# Nanobody design against an Ancylomarina dinitrogenase iron-molybdenum cofactor biosynthesis domain-containing protein

Target sequence, possibly one domain of the protein: MIAAIPVMSDTNEAQLSSKFARSPYFVLVDKSKKVYRFVKNPFANDEKGVGPKILTLLCQDNGVDAFIAFELGLKLQQLAKAKGLQFIILNENKKQLSDILKLMGID

Starting nanobody: QVQLQESGGGLVQAGGSLRLSCAASGSILDIGAMGWYRQAPGKQRELVAVIDGDFELYADSVKGRFTISRDNAKNTVYLQMDSLRPEDTAVYYCNAQDYGEDFKFYWGQGTQVTVSS

The predicted pose of the binder on its target:
């Protein structure tokens, strides 16, 4: 199972992005193997159609099957549900990437 | 509309155990993630645990002591709390994310957990 987390930079101290589809980076976390890697979002500045492009990048190209974020826009929620993706919206806004990794059991 | 009803809170001595339950009822379309948050006096509400399918998240402060589980047929989430400490004293709130038409968050009324030394 691979989860995608939207982050503002490609470091372990990264803040989570408040914009999922337009996040500069994503962290792809394999919870079972307890590893993660960063992926740059080439569509962050596209004018239109970012949601479907992000779904292709994360799910089809990188095997992501879950999203974890503080916020997920309604349109992207609808698209994710239609494709059978899980998404978990955390009702906390002060955590950084390292904190989310700890929630997943990754130190 | 979805209603969440917590039960199982109470007073327990340190080192003891409690099991919280939260049943979702009402016009349930598609309940996704469910979980538990807690709020101690004078503190901000904090995440305790969340479950969605096989995916479980735990706050570092409860890892190894608390176990979240879910009965999807009953739309009920449980929190098994072992090795309880005085700092676990809080009101525990059930949360559910409805993936229905409006993708709403629902909250229970809360259940008090008090851990004495």

The target site combines strand residues, notably Gln86 to Ile89, with helical residues such as Lys81 and Leu103 and loop residues such as Met1, Lys31 and Asn91. Numbering runs sequentially along each chain, without an antibody scheme. All structures and binding changes here are computational predictions, not measurements.

Trial 1. In CDR2, tyrosine 58 changes to aspartate. The tyrosine makes a backbone-to-backbone hydrogen bond with target Leu103. The modelled interface is essentially unchanged, and the starting design remains the current lead. Aspartate keeps the bond, which probably depends little on the side chain.

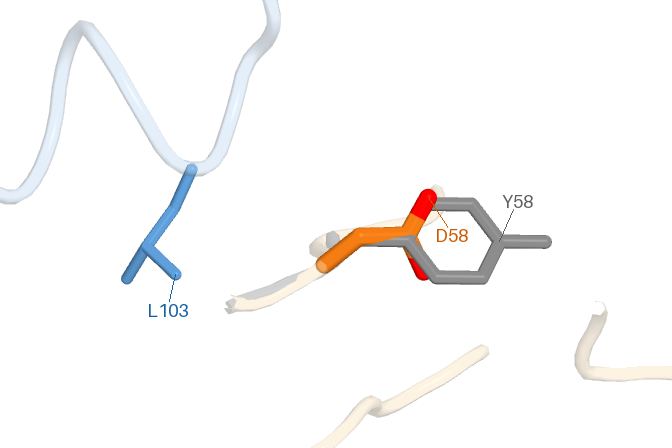
Tyrosine 58 to aspartate beside target Leu103, with the old side chain gray, the new one orange and target residues blue. Only one of the repeated predictions is pictured each time, with dashes for its possible hydrogen bonds; the text goes by what most predictions agree on, which may be fewer bonds.

Trial 2. Phenylalanine 105, a CDR3 residue resting against target Ile89, changes to glutamate. The modelled interface deteriorates, so the change is dropped. No reliable binding arrangement emerges, but a negative charge may be poorly accommodated beside the hydrophobic isoleucine.

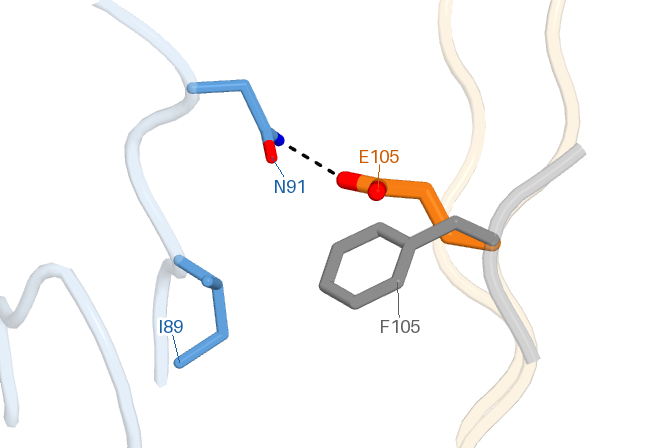
Phenylalanine 105 to glutamate, with target Ile89 and Asn91.

Trial 3. The change is aspartate 30 to valine, at a CDR1 position that forms a salt bridge with target Lys81. The modelled interface holds level, and the aspartate stays. Valine makes no lasting contact, which suggests that the salt bridge contributes little.

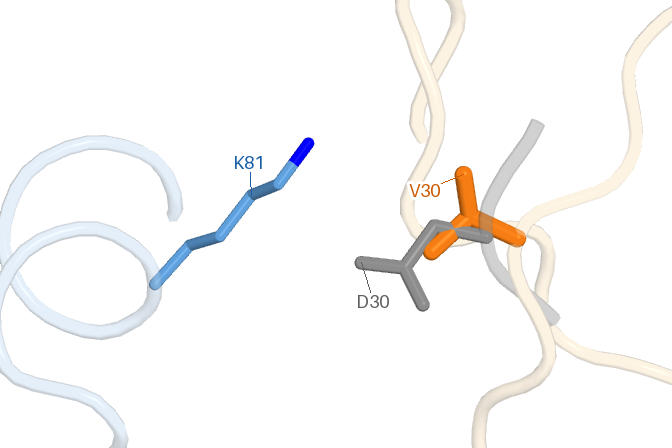
Aspartate 30 to valine, with target Lys81.

Trial 4. CDR2 takes two changes, aspartate 52 to asparagine and aspartate 54 to isoleucine. Asp52 lies against target Gln86 and Ile88 and has a backbone hydrogen bond to Gln86, while Asp54 has no consistent contact. The modelled interface improves, and this design becomes the current lead.

Asn52 retains the Ile88 contact, and Ile54 settles against target Met1, Asp65 and Gln86. Binder Gly53 now supplies the backbone bond to Gln86, while binder Phe103 leaves target Phe87. Added packing and less negative charge near Asp65 could both help, but neither change can be credited alone.

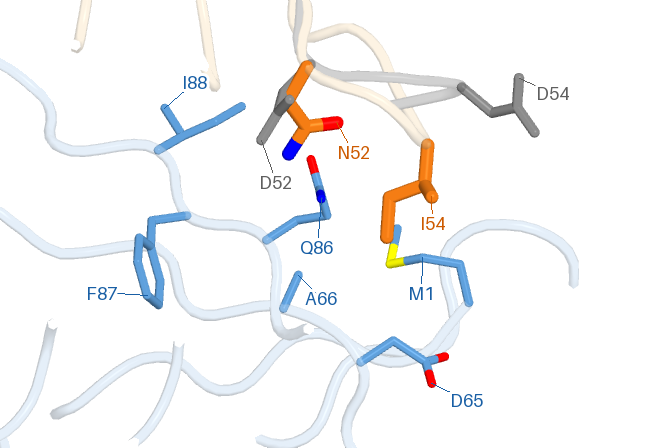
Aspartate 52 to asparagine and aspartate 54 to isoleucine, with target Met1, Asp65, Gln86 and Ile88.

Trial 5. Glutamate 56 to leucine in CDR2 is paired with glutamine 97 to lysine in CDR3. Glu56 only grazes target Lys31, whereas Gln97 contacts target Ile89 and hydrogen-bonds to its backbone. The modelled interface deteriorates sharply, and both changes are discarded. The binder cannot be placed with confidence. Losing the glutamine's bond is a plausible cause, though either change could be responsible.

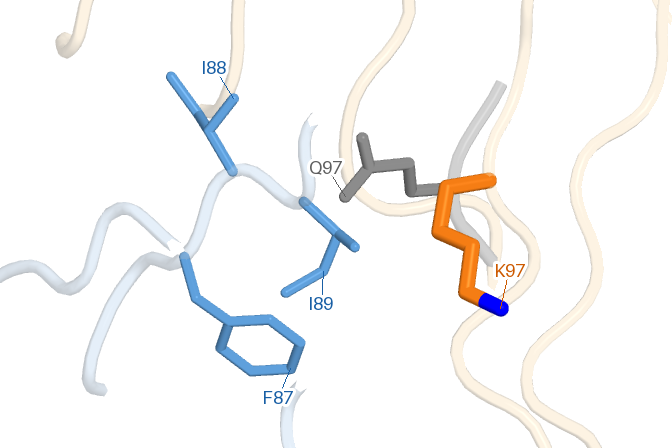
Glutamine 97 to lysine, with target Phe87, Ile88 and Ile89.

Trial 6. Phenylalanine 55 changes to leucine. In the current lead, this CDR2 ring sits among target Met1, Lys31, Ala66, Ile68 and Ile88. The result is an improved modelled interface and a new current lead. Leucine keeps these neighbours except Ala66, so a somewhat smaller aliphatic side chain probably fits this largely hydrophobic patch more comfortably.

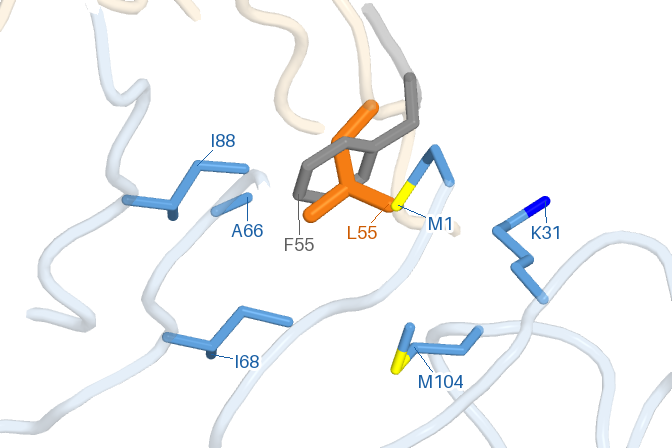
Phenylalanine 55 to leucine, with target Met1, Lys31, Ala66, Ile68 and Ile88.

Trial 7. Asparagine 52, which leans on target Ile88, changes to arginine. A large deterioration of the modelled interface follows, and asparagine is retained. Arginine touches target Gln86 and Ile88, but binder Gly53 loses its bond to Gln86 and binder Ile54 leaves target Asp65 and Gln86. The long, charged side chain seems to dislodge the adjoining loop.

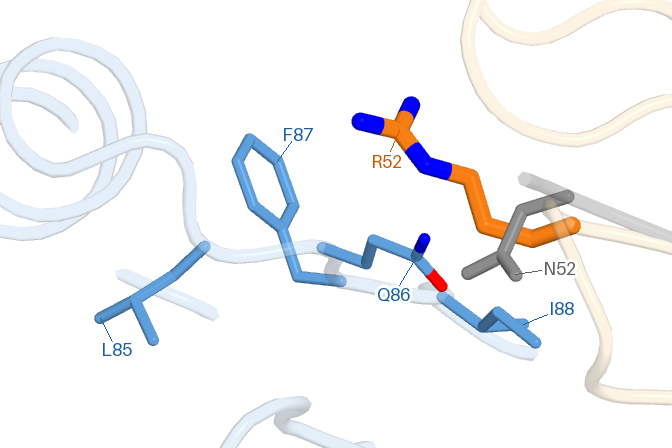
Asparagine 52 to arginine, with target Gln86, Phe87 and Ile88.

Trial 8. In CDR3, tyrosine 99 changes to histidine. Tyr99 rests on target Phe87, hydrogen-bonds to that residue's backbone, and uses its own backbone to bond with target Lys81. The modelled interface is about the same, so tyrosine stays. Histidine preserves the packing and the Lys81 bond, while binder Asp30 slips off Lys81. The bond to Phe87 disappears and is apparently dispensable.

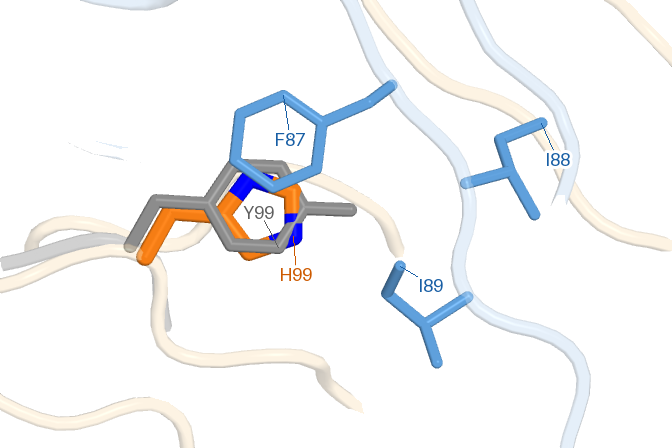
Tyrosine 99 to histidine, with target Phe87, Ile88 and Ile89.

Trial 9. Phenylalanine 105, now only brushing target Ile89, changes to glutamine. The modelled interface improves, making this the current lead. Gln105 hydrogen-bonds to target Asn91, as does binder Tyr37. Binder Leu47 gains a backbone bond to target Glu92, and binder Phe103 returns to target Phe87, although binder Asp30 packs less against target Lys81. Given the earlier glutamate result, the position likely prefers a neutral amide, which can both donate and accept hydrogen bonds.

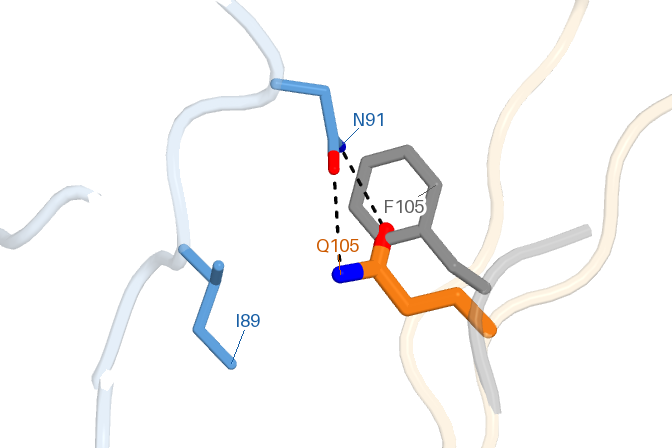
Phenylalanine 105 to glutamine, with target Ile89 and Asn91.

Trial 10. Leucine 57 to phenylalanine is combined with tyrosine 99 to arginine. Leu57, in CDR2, nestles among target Ile68, Ile88, Leu103 and Met104, while Tyr99 engages target Lys81 and Phe87. The modelled interface deteriorates greatly, and neither change is kept.

Phe57 trades Leu103 for target Leu90. Arg99 still contacts Lys81 and Phe87, but bonds to the backbone of target Leu85 in place of Phe87. Binder Glu56 gains a backbone bond to target Lys31, while binder Gly53 and Ile54 lose target Gln86 and Ala66, respectively. CDR2 may be displaced, but this trial cannot separate the two changes.

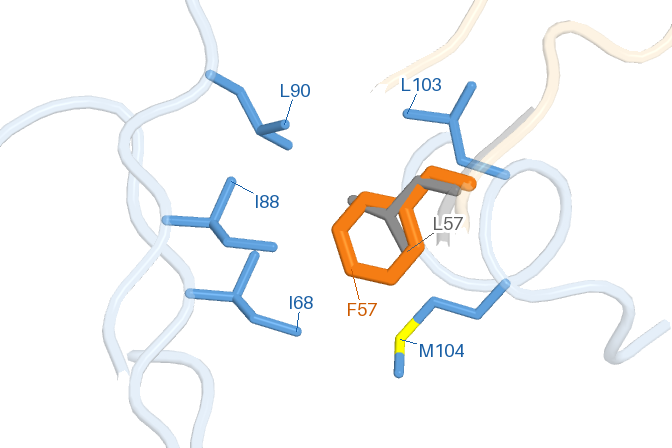
Leucine 57 to phenylalanine, with target Ile68, Ile88, Leu90, Leu103 and Met104.

Trial 11. Leucine 57 to phenylalanine is made alone, within the same hydrophobic cluster. The modelled interface deteriorates severely, so leucine stays. The ring reaches the same target residues, but binder Leu47 loses target Leu103, binder Ile54 loses target Ala66, and the salt bridge from binder Asp30 breaks. Extra bulk probably shifts the binder, and could by itself account for the previous result.

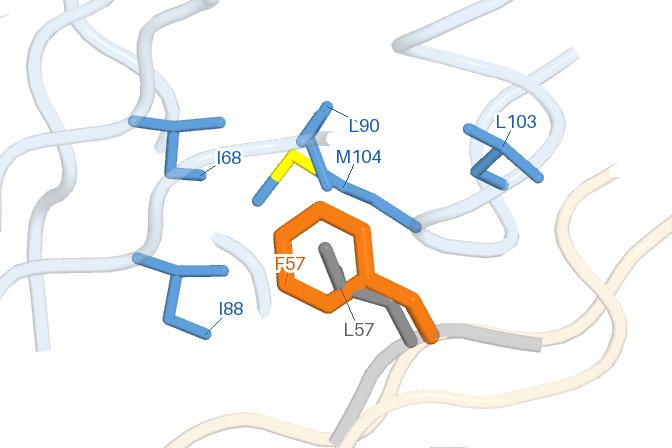
Leucine 57 to phenylalanine alone, with target Ile68, Ile88, Leu103 and Met104.

Trial 12. Asparagine 52 changes to lysine. In the current lead, it touches target Ile88 and hydrogen-bonds to the backbone of target Phe87. The modelled interface deteriorates markedly, and the change is rejected. Lysine lies against target Gln86 and Ile88 without that bond. Binder Gly53 and Ile54 again lose contacts, and the Asp30 salt bridge goes, although binder Gly100 gains a backbone bond to target Lys81. As with arginine, length and positive charge seem ill suited here.

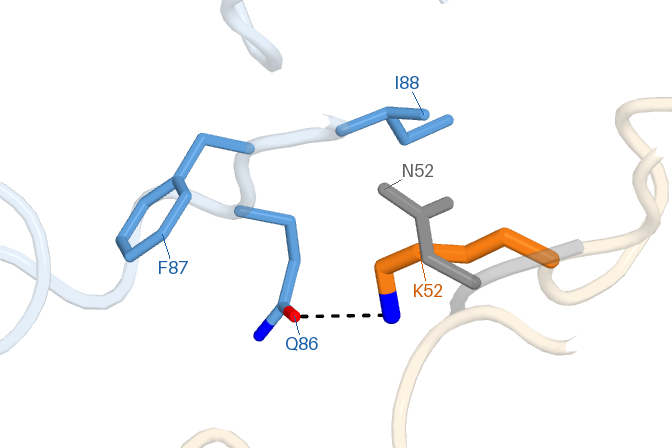
Asparagine 52 to lysine, with target Gln86, Phe87 and Ile88.

Trial 13. Leucine 57, surrounded by target Ile68, Ile88, Leu103 and Met104, changes to serine. The modelled interface deteriorates steeply, leaving the current lead in place. No dependable bound structure is predicted. Small, polar serine presumably leaves a gap, so this position appears to need both hydrophobicity and a matching size.

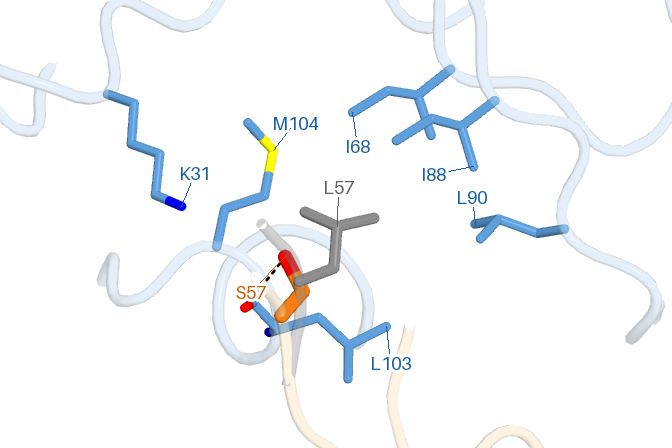
Leucine 57 to serine, with target Ile68, Ile88, Leu103 and Met104.

Trial 14. In CDR1, glycine 32 changes to tyrosine. The glycine makes only glancing contact with target Gln86. The modelled interface deteriorates, and glycine is kept. Tyrosine reaches target Phe87 with no contacts lost elsewhere, so the contacts do not explain the decline.

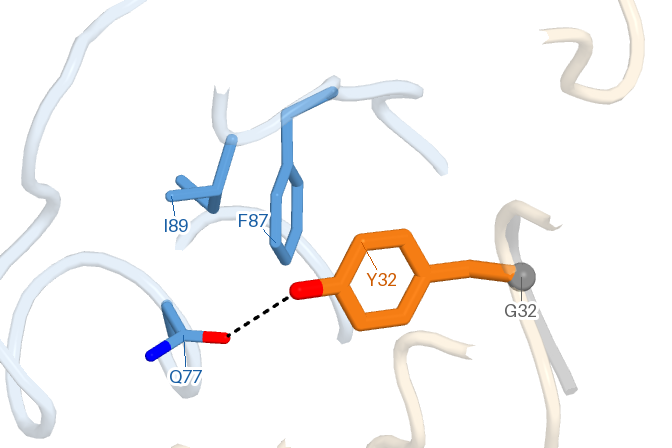
Glycine 32 to tyrosine, with target Gln77, Phe87 and Ile89.

Trial 15. Alanine 33, lightly touching target Phe87 and Ile88, changes to isoleucine. This produces a large deterioration in the modelled interface and is not adopted. Ile33 presses on Ile88, and binder Asn95 and Tyr99 gain contacts with target Asn91 and Lys81, respectively. However, binder Leu47, Ile54 and Gln97 all lose packing, suggesting that the branched side chain wedges the surfaces apart.

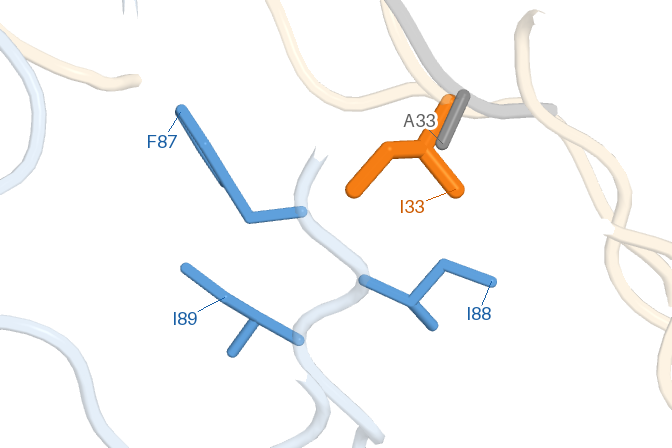
Alanine 33 to isoleucine, with target Phe87, Ile88 and Ile89.

Trial 16. Leucine 55 changes to alanine, at the position contacting target Met1, Lys31, Ile68 and Ile88. The modelled interface deteriorates, so leucine remains. Alanine reaches only Met1. Binder Ile54 and Leu57 also lose some packing, and target Lys81 exchanges its salt bridge for a backbone bond with binder Gly100. Leucine likely fills a space too large for alanine and a little tight for phenylalanine.

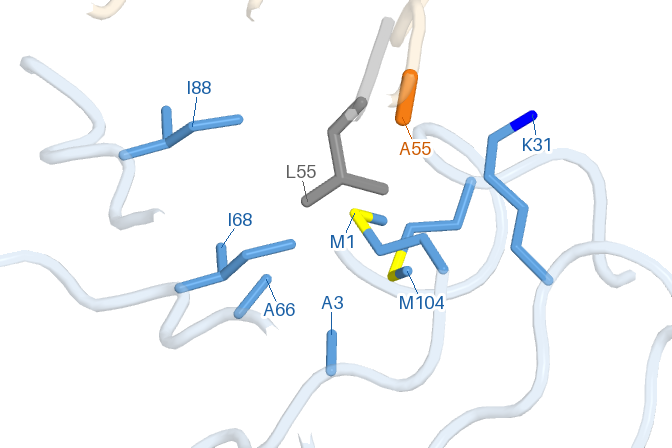
Leucine 55 to alanine, with target Met1, Lys31, Ile68 and Ile88.

Trial 17. Glycine 32, just within reach of target Gln86, changes to leucine. The modelled interface shows no clear change, and the current lead stands. Leucine contacts target Phe87, and binder Tyr99 gains packing with target Gln77 and Lys81 but loses its bond to Phe87. Binder Leu47 and Leu57 give up some packing, so gains and losses may cancel.

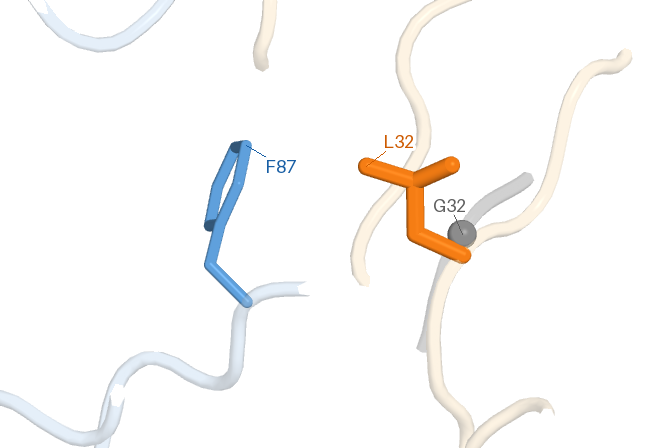
Glycine 32 to leucine, with target Phe87.

The best design comes from trial 9 and carries aspartate 52 to asparagine, aspartate 54 to isoleucine, phenylalanine 55 to leucine and phenylalanine 105 to glutamine. Its modelled interface is greatly improved over the start and is predicted with moderate confidence.

Final nanobody: QVQLQESGGGLVQAGGSLRLSCAASGSILDIGAMGWYRQAPGKQRELVAVINGILELYADSVKGRFTISRDNAKNTVYLQMDSLRPEDTAVYYCNAQDYGEDFKQYWGQGTQVTVSS

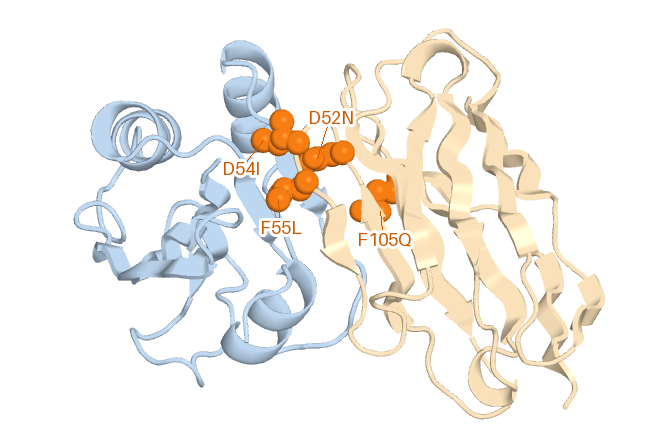
The final complex, with the target pale blue, the binder pale orange and side chains that differ from the start as orange spheres.

The predictions favor medium-sized aliphatic side chains on the target's hydrophobic patch around Ile68 and Ile88. Leucine outperforms both larger and smaller alternatives at binder positions 55 and 57, with 57 especially sensitive. Binder Asn52 and Ile54 are favored as a pair beside that patch.

Neutral amides appear to suit the target's Phe87 to Asn91 stretch: binder Asn52 and Gln97 bond to its backbone, and Gln105 to Asn91. Framework Tyr37, Leu47 and Trp107 add contacts around target Asn91 and Glu92, though their roles are untested. Binder positions 30, 58 and 99 tolerate the single changes tried. The predictions argue against long positive side chains at binder position 52, glutamate at 105, tyrosine at 32 and added bulk at 33.